# Side-chain substitutions in a minibinder against a hydrogenase expression/formation protein

The starting design is a helical minibinder of 87 residues that sits with its third and fourth helices against a hydrogenase expression/formation protein from Burkholderiales. The target sequence may represent a single domain of that protein.

Target sequence: MTHFDIDAPPLLAQLVHKHQASWINFDNLKAWLANQHGDHVLLFAGDPIRFPEAVDVAVVLPELQKASASVGRPFGMAVAVPDTAEALAKTFGSQRWPTLMFFRDGDYVTTLSGMHDWTDYLALLAQALATPKGRAPTIGIPLVSSQAPTASCH

Starting design: PILRELSDEEVEKVAKEFLKRFYEVYEKYPDDEEKRLKEYKKIYKELLSRPITKKSIMRIFRVMILKSGPELIDPLTDLYADFRINN

All structures and binding outcomes described here come from computation, and none has been measured.

Helix 4 of the binder supplies most of the interface. Its D74 and T77 hydrogen-bond to target Q14, and its D78 forms a salt bridge with target K18. Further along, binder Y80 hydrogen-bonds to target D56, binder R84 lies against target V60, and binder A81 and I85 meet target E63, with I85 also reaching W118. From helix 3, R62 rests on target P52 and E53 and pairs with the charge of D56, while I65 touches target L11.

## 1. Variant I2V

The substitution I2V shortens a side chain in the binder's N-terminal loop, where I2 makes no lasting contact with the target. The predicted outcome for engagement of the target is essentially no change. V2 also stays clear of the target, so the missing carbon probably has nothing to disturb at the interface. The starting design remains the best design so far.

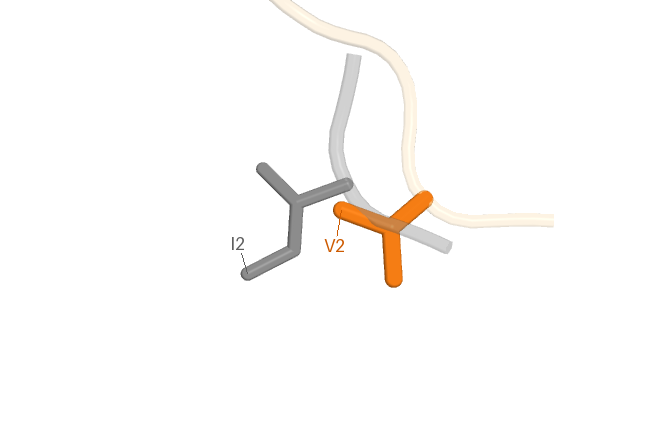
Close-up of I2V, with the old side chain in gray and the new one in orange; target residues, blue in close-ups, are too distant to be drawn here. Throughout, dashed lines are the polar contacts of just the one model drawn; the text counts only contacts that most of the models share.

## 2. Variant Y80R

In helix 4, Y80R replaces a tyrosine that hydrogen-bonds to target D56 and lies against both D56 and V59. The model estimates that the substitution greatly diminishes binding, and it is not kept. The variant cannot be placed reliably on the target, so no contacts can be assigned to R80. Arginine could in principle pair with an aspartate, but a flexible, charged chain is probably a poor substitute for a rigid ring that both covers a valine and positions a hydroxyl group.

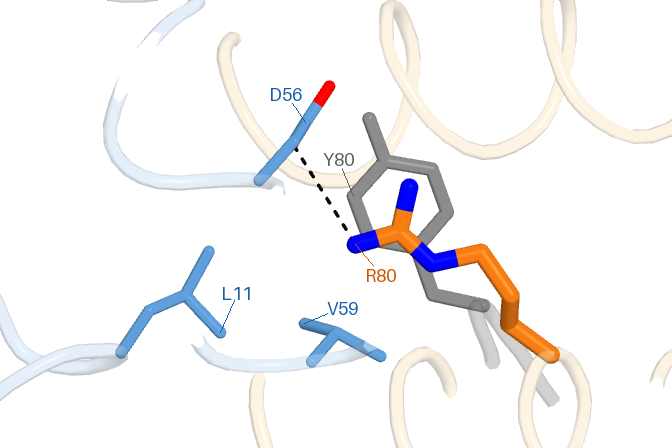
Close-up of Y80R with target residues L11, D56 and V59.

## 3. Variant D74E

Binder D74, in helix 4, hydrogen-bonds to target Q14 and rests against target K18. D74E keeps its charge and adds one methylene group. The resulting variant is predicted to bind far more tightly than the starting design, and it becomes the best design so far.

E74 gives up the original hydrogen bond but forms a salt bridge with K18 while still lying against it. The longer side chain likely brings the carboxylate within reach of the lysine's amino group. Contacts also shift elsewhere and may contribute: binder M58 meets target M115, binder R62 and I65 meet target V55, I65 leaves target L11, and binder T77 loses its packing against L11 and Q14. D74E is carried forward.

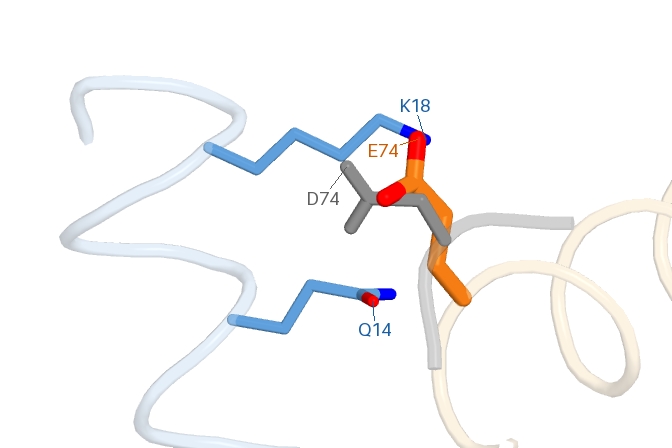
Close-up of D74E with target residues Q14 and K18.

## 4. Variant R84Q

In the best design so far, R84 of helix 4 lies against target D56 and V60, forms a salt bridge with D56 and hydrogen-bonds to the backbone of target H116. R84Q makes this residue shorter and neutral. On the computed evidence, the substitution is of little consequence for binding, and R84 stays.

Q84 still touches D56 and V60 and makes a hydrogen bond to the D56 backbone. Binder I65 regains target L11, while binder A81 loses target E63. Either the new contacts offset the old ones, or the arginine's polar interactions bring little net benefit.

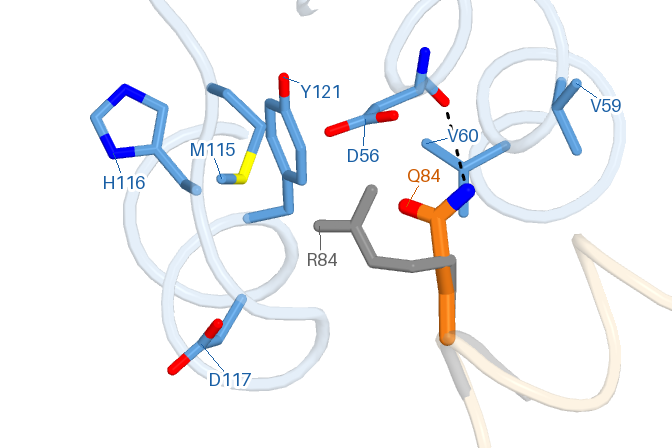
Close-up of R84Q with target residues including D56, V60 and H116.

## 5. Variant I85L

Near the end of helix 4, I85 sits against target E63 and W118, and I85L moves the branch point of its side chain. The predicted effect on binding is negligible, so the substitution is not adopted. L85 touches the same target residues, which suggests that this patch does not require the exact shape of isoleucine.

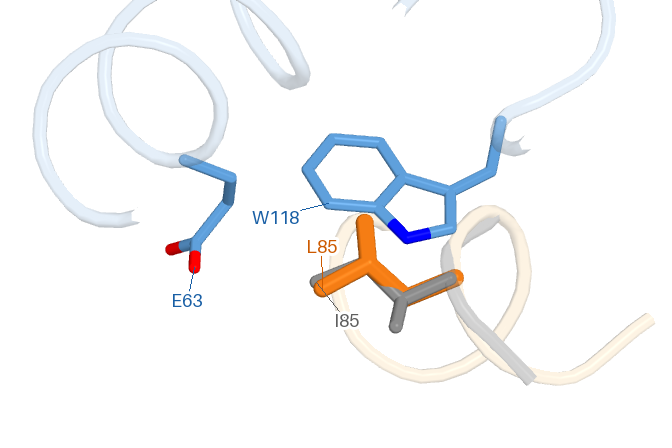
Close-up of I85L with target residues E63 and W118.

## 6. Variant E12I

E12I exchanges an acidic residue for a hydrophobic one in binder helix 1, where E12 has no persistent contact with the target. In the model, it appears to leave the binder no better or worse at binding. I12 does not engage the target either, and distance from the interface probably explains why so marked a chemical change matters so little. E12 is retained.

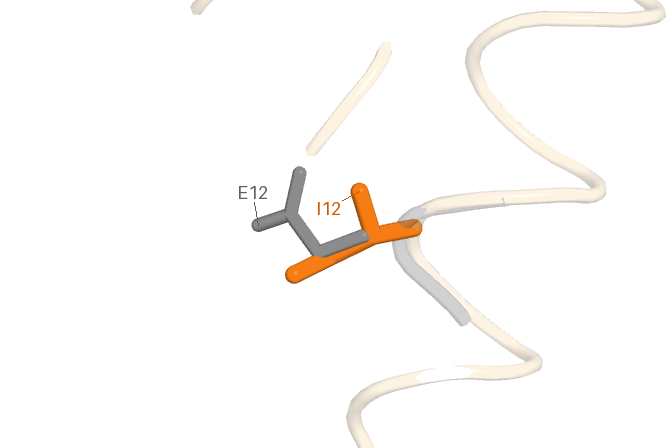
Close-up of E12I, with no target residue near enough to be drawn.

## 7. Variant I65M

Binder I65, in helix 3, rests on target V55. I65M replaces it with a longer, unbranched side chain. The computed outcome for engagement of the target is a loss, and the isoleucine stays.

M65 keeps V55 and also reaches target V59, but binder R62, one helical turn away, loses its salt bridge with target D56. Accommodating methionine may shift the local geometry enough to break that pair. An added contact at the substituted position therefore has to be weighed against what happens to its neighbors.

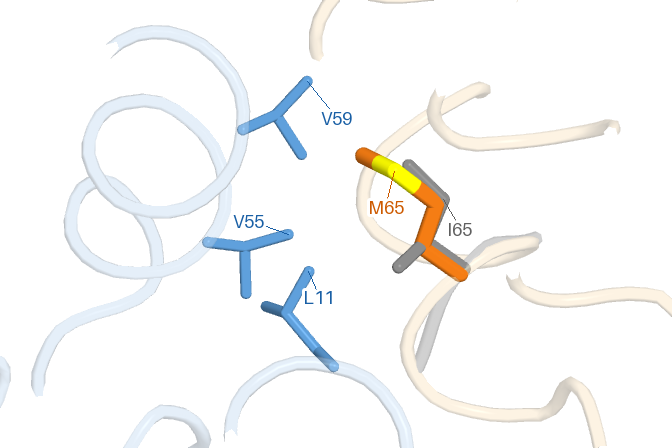
Close-up of I65M with target residues L11, V55 and V59.

## 8. Variant Y80K

Y80K puts lysine in place of the helix 4 tyrosine that contacts target V59 and hydrogen-bonds to target D56. The model estimates that this sharply weakens binding, and Y80 is kept. As with arginine, the position of the binder is too uncertain for new contacts to be described. Together, the two variants suggest that a positive charge near D56 cannot make up for the tyrosine, although they do not separate the role of its ring from that of its hydroxyl.

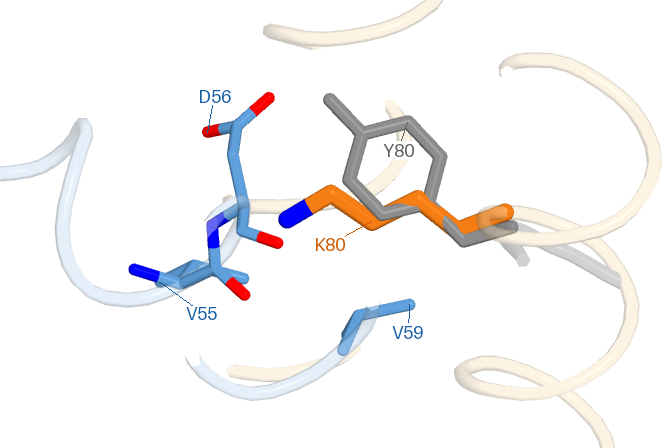
Close-up of Y80K, with the variant laid onto the earlier design's pose, showing target residues V55, D56 and V59.

## 9. Variant I85M

I85M introduces a more flexible side chain where binder I85 meets target E63 and W118. The resulting variant is expected to bind about as tightly as the best design so far, which stays unchanged. M85 preserves both contacts, as leucine does. The position seems to accept hydrophobic side chains of about this size regardless of their branching.

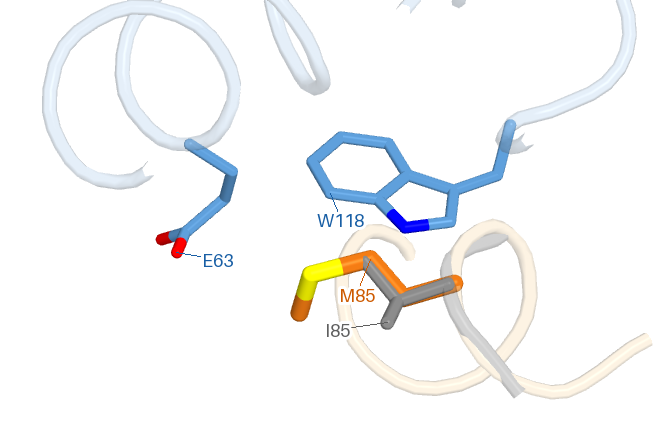
Close-up of I85M with target residues E63 and W118.

## 10. Variant K54M

K54, in binder helix 3, forms a salt bridge with target D117. K54M removes the charge while keeping a long side chain. Judged by the prediction, the substitution makes little difference to binding, and it is not carried forward. M54 has no stable contact with the target, so the salt bridge disappears without replacement. That pair may contribute little, as is common when charged groups are also well solvated by water.

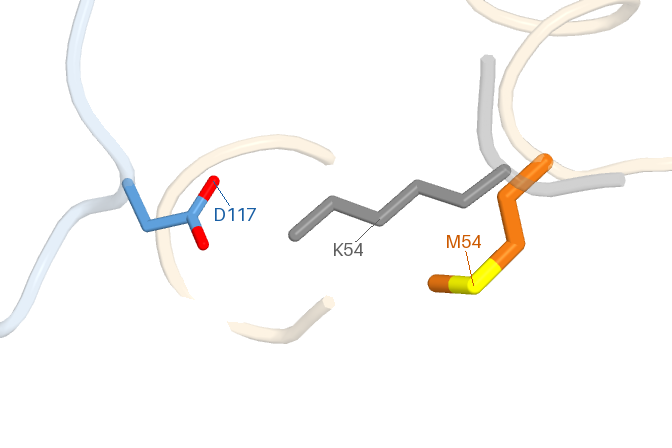
Close-up of K54M with target residue D117.

## 11. Variant P70D

P70D places an acidic residue in the binder loop between helices 3 and 4, where P70 has no sustained contact with the target. The modelled effect on binding is close to null, and the proline remains. D70 only grazes target P10, whose side chain offers a carboxylate neither a charge partner nor a hydrogen bond, so the contact is probably too marginal to matter.

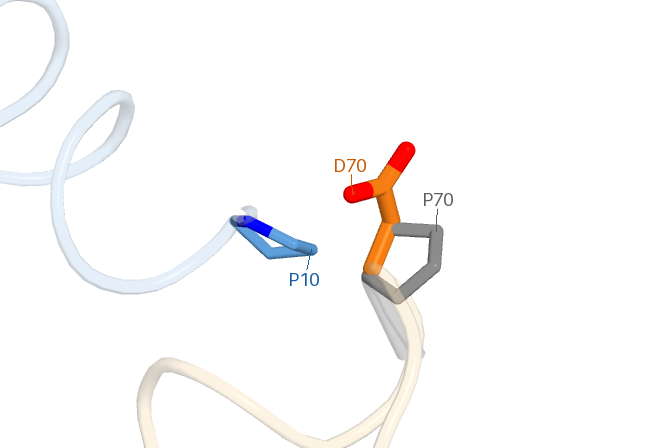
Close-up of P70D with target residue P10.

## 12. Variant L66W

Binder L66, in helix 3, lies against target P48 and V55, and L66W substitutes a much larger aromatic group. In the model, the binder appears to engage the target about as well as before, so L66 is retained. W66 keeps P48 and trades V55 for target P9, while binder I65 regains target L11. The site appears to have room for the indole ring, but the extra bulk redistributes the packing without evident benefit.

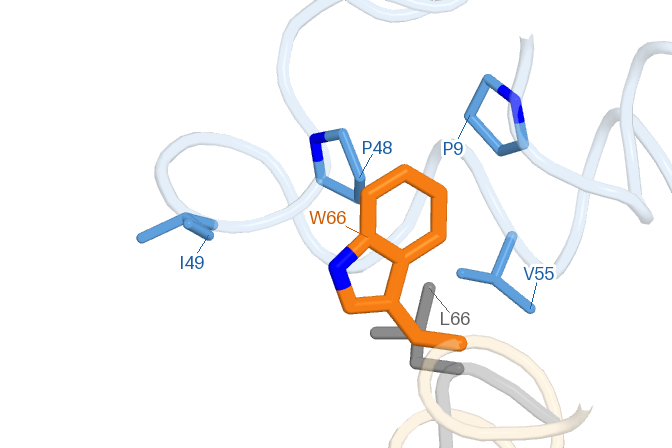
Close-up of L66W with target residues P9, P48, I49 and V55.

## 13. Variant E74R

E74R reverses the charge of the helix 4 glutamate that lies along target K18 and forms a salt bridge with it. The predicted outcome for engagement of the target is a loss, and E74 is kept.

R74 still touches K18 and makes a backbone hydrogen bond to target Q14, but its positive charge now sits close to that of the lysine. Replacing attraction with repulsion is the likely cause. Across aspartate, glutamate and arginine, the position seems best served by a negative charge combined with enough length to reach K18.

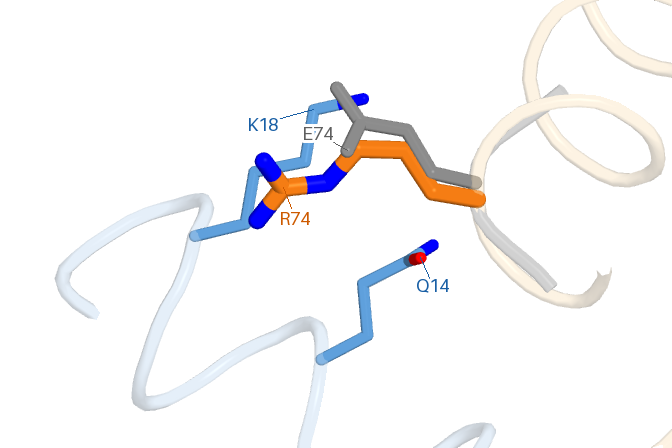
Close-up of E74R with target residues Q14 and K18.

## 14. Variant I73L

Early in helix 4, I73 contacts target P10 and L11, and I73L changes its shape without changing its size. The model estimates that binding is essentially unaltered, and the substitution is not kept. L73 stays on P10 and exchanges L11 for target Q14. Elsewhere, binder R62 takes over from binder M58 in touching target M115. These exchanges appear roughly to cancel.

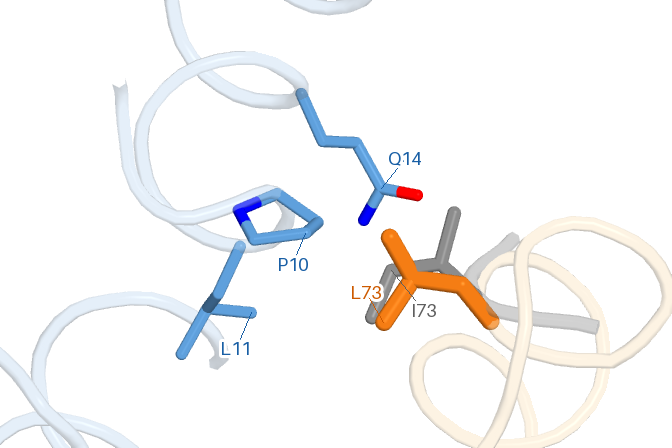
Close-up of I73L with target residues P10, L11 and Q14.

## 15. Variant R84L

R84L puts a nonpolar side chain in place of the helix 4 arginine that touches target V60, pairs with target D56 and hydrogen-bonds to the backbone of target H116. The resulting variant is predicted to bind more tightly than the best design so far, and it takes that design's place.

L84 makes neither polar interaction and instead lies against target D56 and M115. Binder M58 loses its contact with M115, and binder A81 its contact with target E63. Because glutamine also removes the charge yet leaves predicted binding about the same, neutrality alone is unlikely to explain the gain. A compact hydrophobic group beside M115 is the more plausible cause.

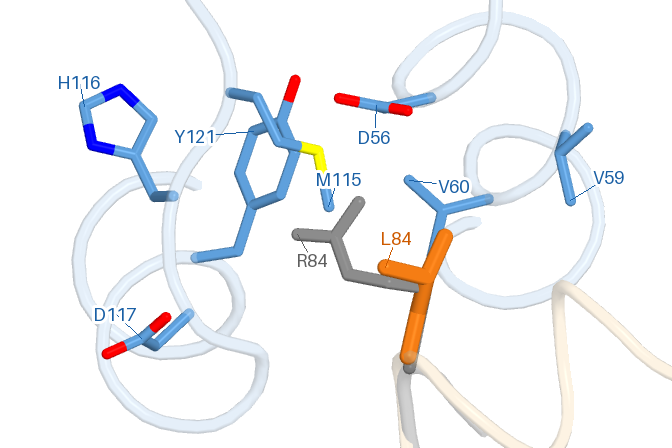
Close-up of R84L with target residues including D56, V60, M115 and H116.

## The resulting design and the preferences of the target

The best design overall carries D74E/R84L and is predicted to bind far better than the starting design, with a confidently modelled interface.

Final sequence: PILRELSDEEVEKVAKEFLKRFYEVYEKYPDDEEKRLKEYKKIYKELLSRPITKKSIMRIFRVMILKSGPELIEPLTDLYADFLINN

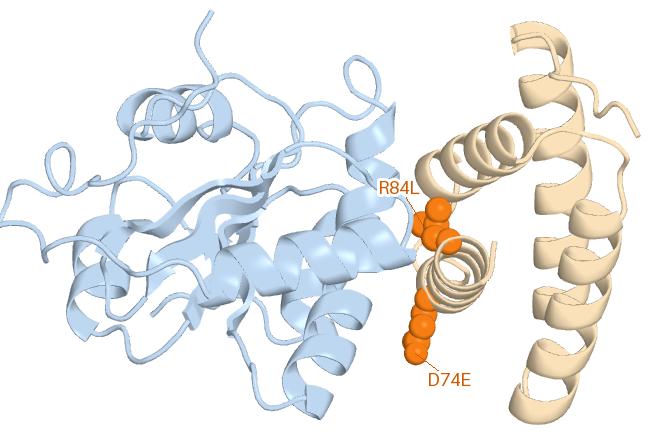
The whole final complex, with the target in pale blue, the binder in pale orange and the side chains changed by D74E/R84L as orange spheres.

The predictions favor an interface carried mainly by binder helix 4. Position 80 prefers tyrosine, which contacts target V59 and hydrogen-bonds to target D56. Position 74 prefers glutamate, which joins binder D78 in pairing with target K18, and position 84 does best with leucine beside target M115. On helix 3, isoleucine is favored over methionine at position 65, possibly because it preserves the salt bridge between binder R62 and target D56.

Binder positions 66, 73 and 85 tolerate the hydrophobic alternatives examined, the salt bridge from position 54 appears dispensable, and the substitutions at positions 2, 12 and 70 have little computed effect. The predictions argue against a positive charge at position 74, facing target K18, and most strongly against replacing the tyrosine at position 80 with a flexible basic residue.